A tryptophan on an exposed loop is the landmark of this site: a broad aromatic surface with prolines, leucines and an isoleucine nearby, and an arginine and an aspartate within reach. The target is phage baseplate assembly protein V, from Pseudomonadota; the sequence shown may be one domain of it. The binder is a three-helix minibinder. No binding was measured: the structures and the effects described here are all computed by a structure prediction model.

Target sequence: MSAAPFFGKYRGTVVNNIDPLQIGRIQAMVPDVAGLIPSSWAMPCVPVAGINMGVFTVPPIGAGVWMEFERGDPDYPIWVGGYWGSAAETPLLAHAVPPGL

Starting binder sequence: SMEAELERLLEEVLAAHRAFMRKKAREASGGGVSEEELAEADEEVERRHRKFARMSRKADKKANPETRAIMLRLVQRLMDAYAQ

Structure prediction before any mutation:
């Protein structure tokens, strides 16, 4: 295709996490790539996967996710991790003890 | 127009999605729909979605406020369909 490739990580927001194929796919808004249009189904990049083995987690609607694209092609997104947009979004337990105690 | 083309492409996505949802409903009622049939129907939705997305990226580069408002309405229709 003649369009410029999208290499590296892009911020996304989960808009659909009910994957009909049940393999951990999500759809996300990725403004820097697709503006307001949700992505196609993004394959998960998990720490480990094999037959009946691996880490299976699905981010909730509205969660921040890091997006990459197979060979830079925006038609083939991958979600590769999560991020929090603010301290308010982080787990409360992470802040229960001051640093250094 | 660019807006008319986007609406036409969105209708193609919605039609593919309705066909997928009909197969999914049949599978849920024991109607003999295989995993392969559902995957094929999902892939058709994916193909139409990608086509719509490619045109939307072109439109977004040229968007004025009025065009952006139209695009937001189209996105809402798509999101509503996918939520069901």
């Amino acid at each position: 295709m003649s369009a410029a490739p999208f290499f590296g990580k892009y911020r996304g927001t989960v808009v659909n996490n009910i994957d009909p194929l049940q393999i951990g796919r999500i759809q996300a808004m990725v403004p820097d790539v697709a503006g307001l249009i949700p992505s196609s189904w993004a394959m998960p990049c998990v720490p480990v996967a094999g037959i009946n083995m691996g880490v299976f987690t699905v981010p909730p609607i509205g969660a921040g996710v890091w997006m990459e694209f197979e060979r830079g092609d925006p038609d083939y997104p991958i979600w590769v991790g999560g991020y929090w947009g603010s301290a308010a979004e982080t787990p409360l337990l992470a802040h229960a003890v001051p640093p250094g105690l | 127009s660019m807006e008319a083309e986007l609406e036409r492409l969105l209708e193609e996505v919605l039609a593919a999605h309705r066909a997928f949802m009909r197969k999914k409903a049949r599978e849920a009622s024991g109607g003999g729909v295989s995993e392969e049939e559902l995957a094929e129907a999902d892939e058709e939705v994916e193909r139409r979605h990608r086509k719509f997305a490619r045109m939307s990226r072109k439109a977004d580069k040229k968007a004025n406020p009025e065009t952006r408002a139209i695009m937001l309405r189209l996105v809402q229709r798509l999101m509503d369909a996918y939520a069901q």

The tryptophan is the target's W41. At the start, the binder's E46 packs on it, D42 forms a salt bridge with the target's R25, and R54 and R57 pair with the target's D75. Helix 3 lies over the target's L36, I37 and P38. Each trial below is compared with the parent sequence, meaning the best design so far.

## Trial 1: F20->V + Y82->F

On helix 1, F20 packs on the target's P20. On helix 3, Y82 packs on the target's Q27. Judged against the parent sequence, F20->V + Y82->F is predicted to confer improved binding to the target, and both edits are carried forward. V20 still packs on P20, while F82 now reaches N16, Q27 and P38. Losing the polar hydroxyl may suit F82's contact with P38, though the pair does not show which edit matters.

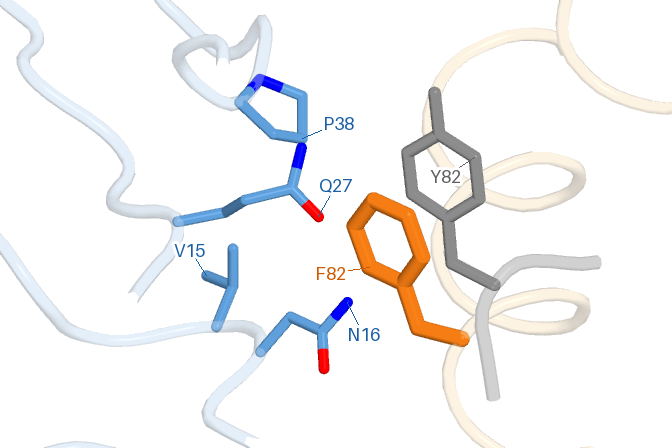
Close-up of Y82->F, with the old side chain in gray, the new one in orange and the target's V15, N16, Q27 and P38 in blue. Only one of the repeated predictions is pictured each time, with dashes for its possible hydrogen bonds; the text follows the consensus of the predictions, so the two can differ.

## Trial 2: K24->L

K24, on helix 1, hydrogen-bonds to the backbone of the target's P20 and packs on the same residue. Under K24->L, the interface is predicted to become neither stronger nor weaker, so the parent sequence stays as it was. L24 keeps the packing on P20 but cannot make the hydrogen bond. The greasy contact probably makes up for the lost polar one.

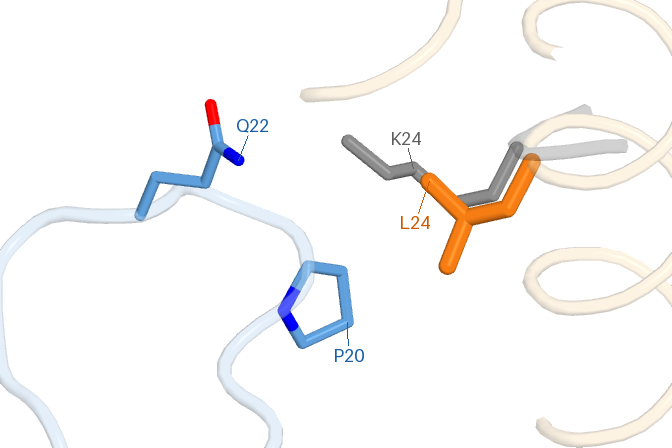
Close-up of K24->L with the target's P20 and Q22.

## Trial 3: H17->Y + E46->Q

H17, on helix 1, has no steady contact with the target. E46, on helix 2, packs on W41 and hydrogen-bonds to its backbone. It is H17->Y + E46->Q whose consequences are reported here: binding is predicted to improve, and both edits join the parent sequence. Y17 gains a hydrogen bond to the target's N16, and Q46 keeps both of E46's contacts. The new hydrogen bond is a plausible contributor, but the edits are not separated.

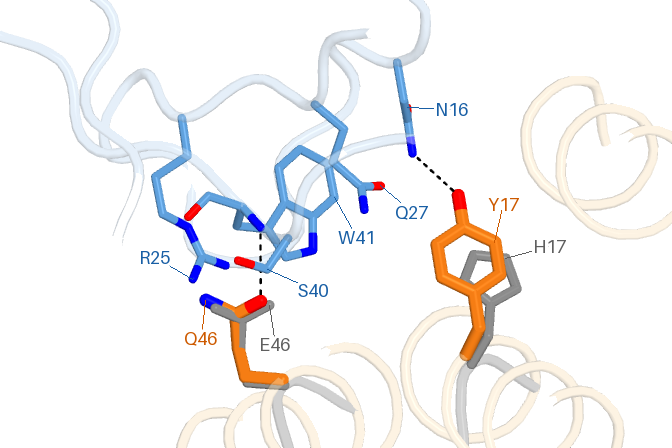
Close-up of H17->Y and E46->Q with the target's N16, R25, Q27, S40 and W41.

## Trial 4: Q46->E + F82->Y

Q46 packs on W41 and hydrogen-bonds to its backbone; F82 packs on the target's V15, N16, Q27 and P38. When introduced into this binder, Q46->E + F82->Y is predicted to impair binding badly, and neither edit is kept. E46 repeats Q46's contacts. Y82 hydrogen-bonds to Q27 but leaves V15, and Y17 loses its bond to N16. The added hydroxyl may sit poorly beside nonpolar V15, though E46 could share the blame.

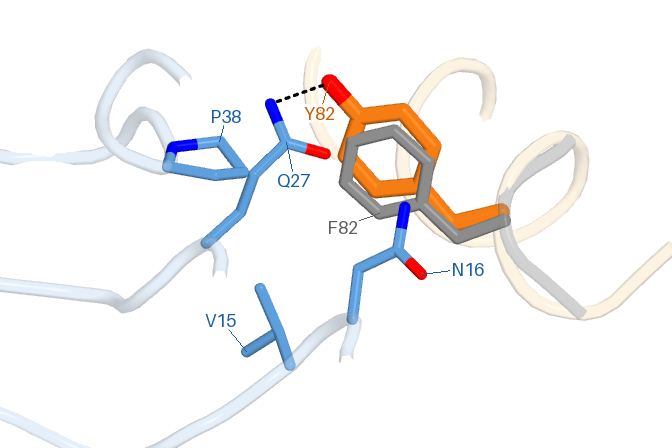
Close-up of F82->Y with the target's V15, N16, Q27 and P38.

## Trial 5: F52->Y

F52, on helix 2, packs on the target's I37. F52->Y yields a binder that, compared to the parent sequence, is predicted to grip the target just as firmly; the parent sequence is unchanged. Y52 still packs on I37, although M71 of the binder loses its own contact there. Keeping the aromatic ring is probably enough at this position.

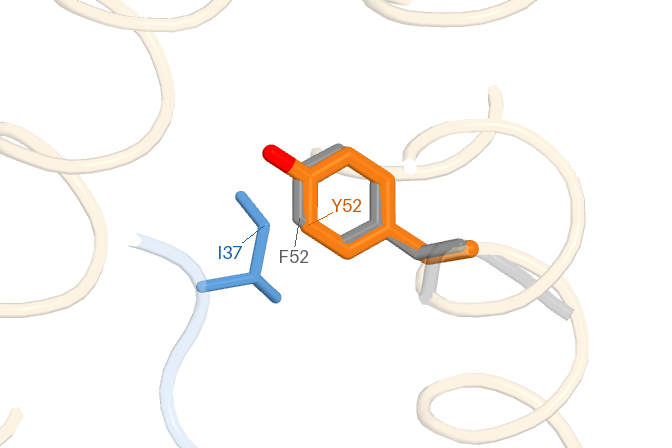
Close-up of F52->Y with the target's I37.

## Trial 6: M71->L

M71, on helix 3, also packs on I37. With M71->L installed, the binder is predicted to prove superior, and L71 enters the parent sequence. Yet L71 makes only marginal contact with the target's L36 and I37. Nearby, V75 begins to pack on P38, while H49 loses a hydrogen bond to the backbone of S40. These contacts do not clearly explain the gain.

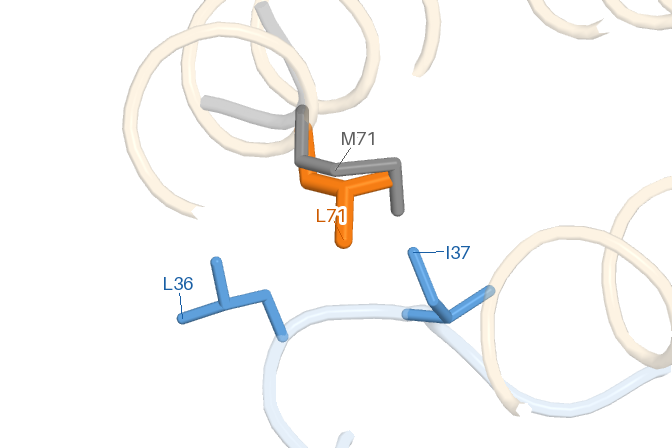
Close-up of M71->L with the target's L36 and I37.

## Trial 7: Q46->E + F82->Y

The pair from trial 4 returns, now in the parent sequence carrying L71. The old contacts are the same: Q46 with W41, and F82 with V15, N16, Q27 and P38. Judged against the parent sequence, Q46->E + F82->Y is predicted to confer greatly diminished binding, and the parent sequence stands. E46 again matches Q46's contacts, while Y82 gives up V15 and P38 for a hydrogen bond to Q27. Lost nonpolar contact is a likely factor, with the two edits still entangled.

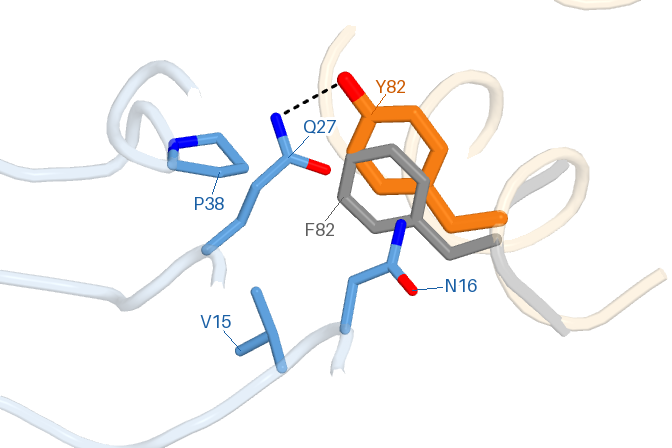
Close-up of F82->Y with the target's V15, N16, Q27 and P38.

## Trial 8: D42->E

D42, on helix 2, forms a salt bridge with the target's R25 and packs on L21, despite the like charge of the target's D19 close by. Under D42->E, the interface is predicted to become far weaker, so D42 remains. The model finds no reliable placement for this variant, so E42's contacts cannot be read. Since the charge is unchanged, the extra length of glutamate is the likely problem.

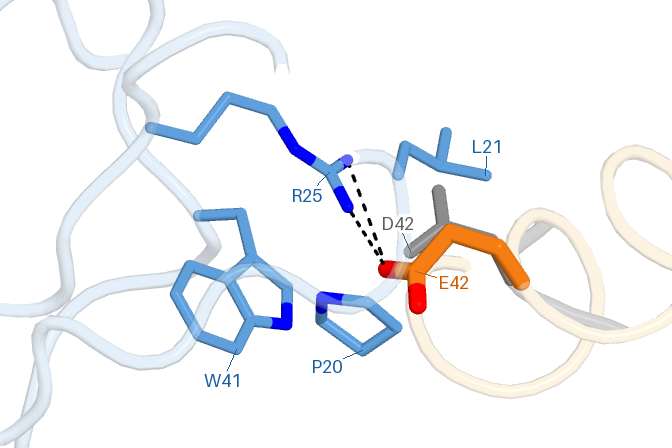
Close-up of D42->E with the target's P20, L21, R25 and W41.

## Trial 9: D42->K + L72->Y

D42 has the contacts just described; L72, on helix 3, packs on the target's L36. It is D42->K + L72->Y whose consequences are reported here: binding is predicted to worsen severely, and both edits are dropped. Again no dependable pose emerges. K42 would set a positive charge where D42 met positively charged R25, a probable source of repulsion, but the share due to Y72 is unknown.

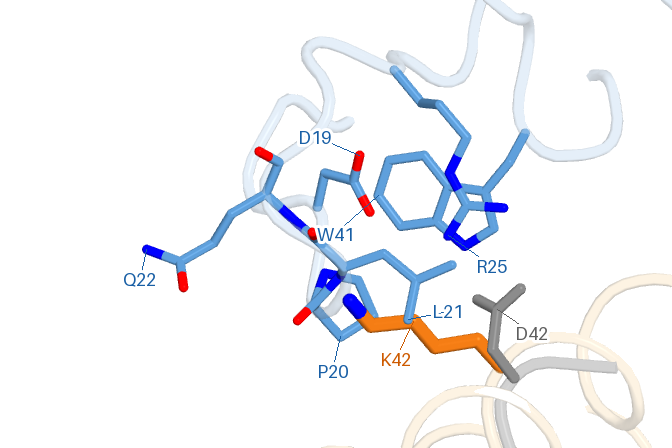
Close-up of D42->K, laid onto the earlier design's pose, with the target's D19, P20, L21, Q22, R25 and W41.

## Trial 10: V20->E + H49->L

V20 packs on the target's P20. H49, on helix 2, hydrogen-bonds to the backbone of P38 and S39 and packs on S39 and S40. When introduced into this binder, V20->E + H49->L is predicted to impair binding severely; the parent sequence is kept. No trustworthy pose is available. E20 would bring charge to a nonpolar contact, and L49 cannot make H49's hydrogen bonds, so either edit could be responsible.

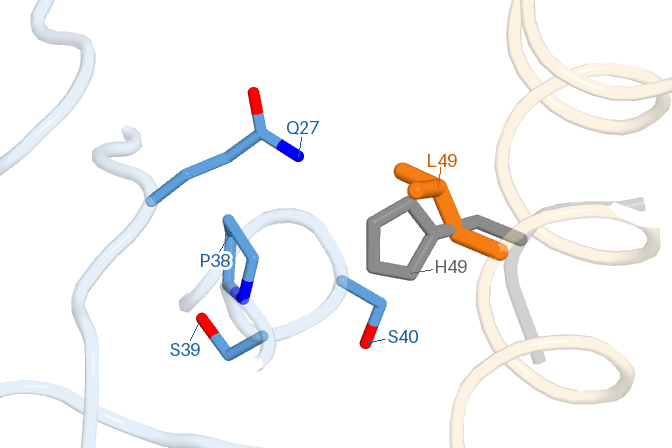
Close-up of H49->L with the target's Q27, P38, S39 and S40.

## Trial 11: V20->L

Here position 20 changes alone, starting from V20 packed on the target's P20. V20->L yields a binder that, compared to the parent sequence, is predicted to grip the target much less firmly, so V20 stays. L20 still packs on P20, but elsewhere L38 loses L21 and R54 no longer packs on D75. The bulkier side chain may disturb the fit, even though it is just as nonpolar.

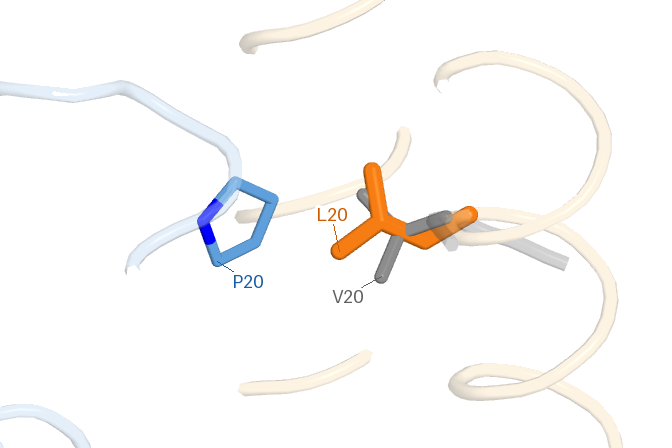
Close-up of V20->L with the target's P20.

## Trial 12: Q46->R + M79->V

Q46 holds W41 as before, and M79, on helix 3, packs on the target's V15. With Q46->R + M79->V installed, the binder is predicted to prove far inferior, and neither edit is carried forward. R46 leaves W41 for Y76 and the backbone of D75, and lies near the target's R25. V79 makes only slight contact with P38. Repulsion between the two arginines is a likely cost, but M79->V may add to it.

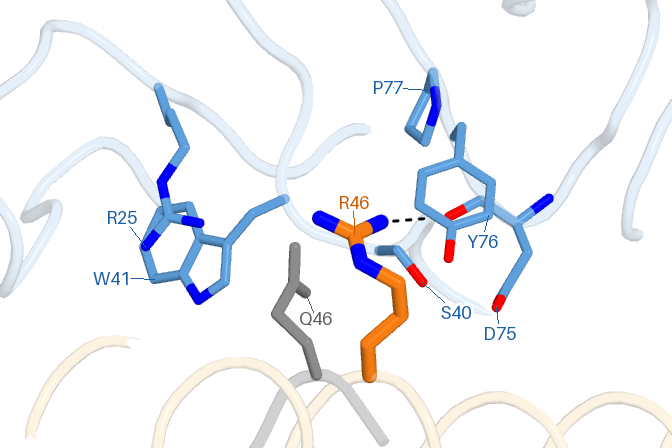
Close-up of Q46->R with the target's R25, S40, W41, D75, Y76 and P77.

## Trial 13: R50->N

R50, on helix 2, hydrogen-bonds to the backbone of the target's D75 and packs on D75 and Y76. Judged against the parent sequence, R50->N is predicted to confer improved binding, and N50 is carried forward. It keeps the bond to D75's backbone, adds one to S40 and gives up Y76. The short, polar amide probably suits the serine.

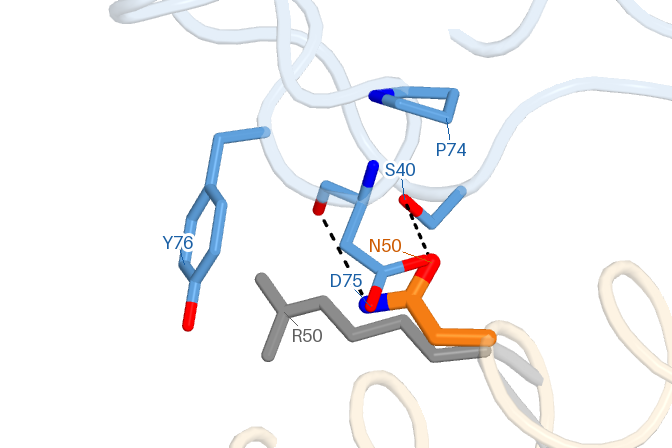
Close-up of R50->N with the target's S40, P74, D75 and Y76.

## Trial 14: L78->F

L78, on helix 3, packs on the target's P38. Under L78->F, the interface is predicted to become weaker, and L78 is retained. F78 still packs on P38, but F82 loses V15, K24 loses its hydrogen bond to Q22, and Y17 exchanges N16 for Q27. The larger ring may push its neighbours out of place.

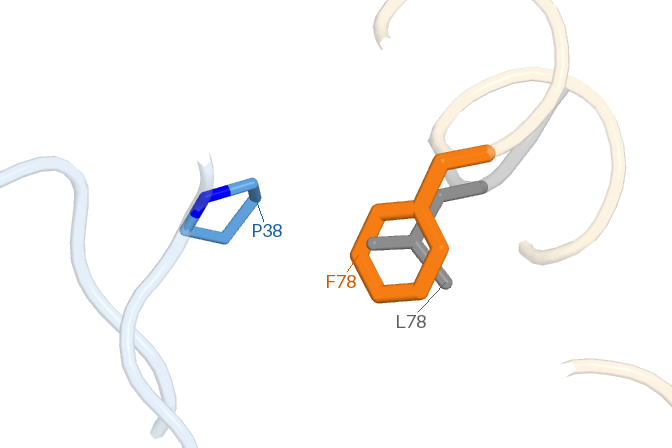
Close-up of L78->F with the target's P38.

## Trial 15: F82->Y

This time F82, packed on V15, N16, Q27 and P38, changes by itself. It is F82->Y whose consequences are reported here: binding is predicted to worsen, and F82 stays. Y82 packs only on Q27, and Y17's hydrogen bond to N16 disappears. A hydroxyl group probably fits poorly where the ring meets V15 and P38.

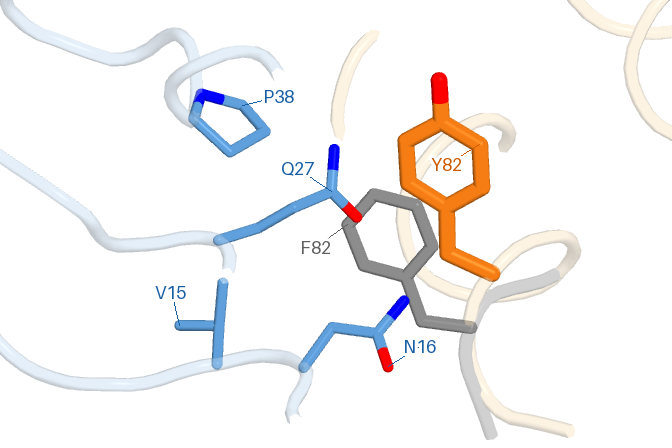
Close-up of F82->Y with the target's V15, N16, Q27 and P38.

## Trial 16: D42->I + F82->E

D42 pairs with R25 and packs on L21; F82 has its four contacts. When introduced into this binder, D42->I + F82->E is predicted to impair binding drastically, and the parent sequence is unchanged. I42 packs on the target's P20 and L21 but has no charge for R25. E82 keeps only a hydrogen bond to Q27. Both losses are plausible causes, and the trial cannot divide them.

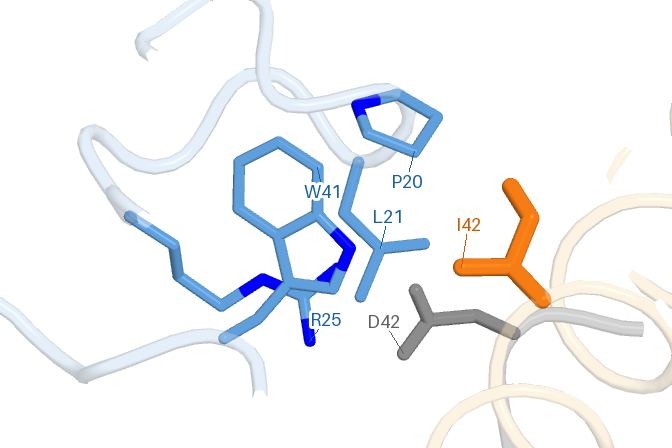
Close-up of D42->I with the target's P20, L21, R25 and W41.

## Trial 17: A53->I

A53, on helix 2, makes only glancing contact with I37. A53->I yields a binder that, compared to the parent sequence, is predicted to grip the target just as firmly, so A53 remains. I53 packs on S39 and H49 gains a hydrogen bond to Q27, while R57 trades P74 for F6. The added bulk seems to be tolerated without being rewarded.

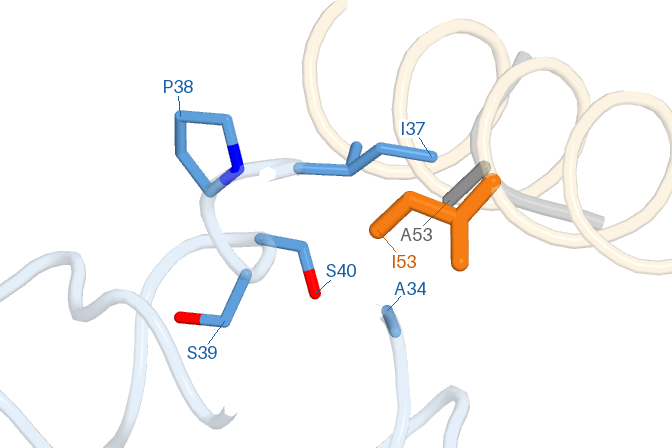
Close-up of A53->I with the target's A34, I37, P38, S39 and S40.

## The final design and what the target wants

The best design is the parent sequence left by trial 13. It carries Y17, V20, Q46, N50, L71 and F82, and is predicted to bind far better than the start.

Final binder sequence: SMEAELERLLEEVLAAYRAVMRKKAREASGGGVSEEELAEADEEVQRRHNKFARMSRKADKKANPETRAILLRLVQRLMDAFAQ

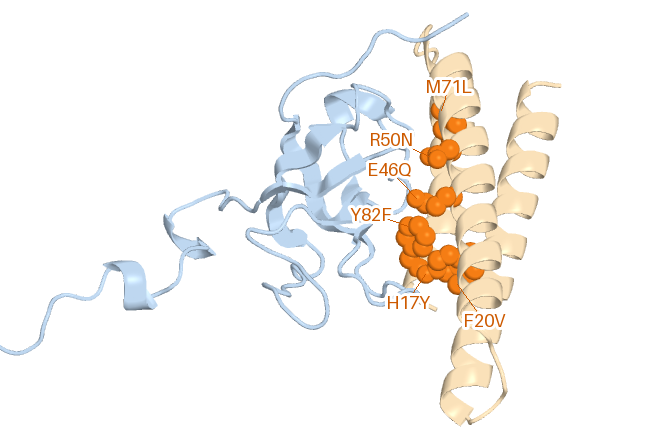
The whole final complex, with the target in pale blue, the binder in pale orange and the side chains that differ from the start as orange spheres.

The predictions favor a short acid at position 42, facing the target's R25. Glutamate alone is strongly disfavored there; lysine and isoleucine also fare badly, though each came with a second edit. Position 20 favors compact, nonpolar valine against the target's P20, since leucine alone is much worse.

Position 82 favors phenylalanine, spread over V15, N16, Q27 and P38; tyrosine alone is worse. Leucine is preferred to phenylalanine at 78, against P38, and to methionine at 71, for reasons the contacts leave open. At 50, a short polar asparagine serves S40 and the backbone of D75 better than arginine does.

Near W41, neutral glutamine at 46 appears in the best design, but every trial there involved a second edit, so its own value is uncertain. The same doubt covers Y17, H49, L72 and M79. Positions 24, 52 and 53 tolerate the single changes tried.

What to avoid, on these predictions, is extra length at 42, extra bulk at 20 or 78, and a hydroxyl at 82. Positive charge facing R25 is also best avoided, though more tentatively.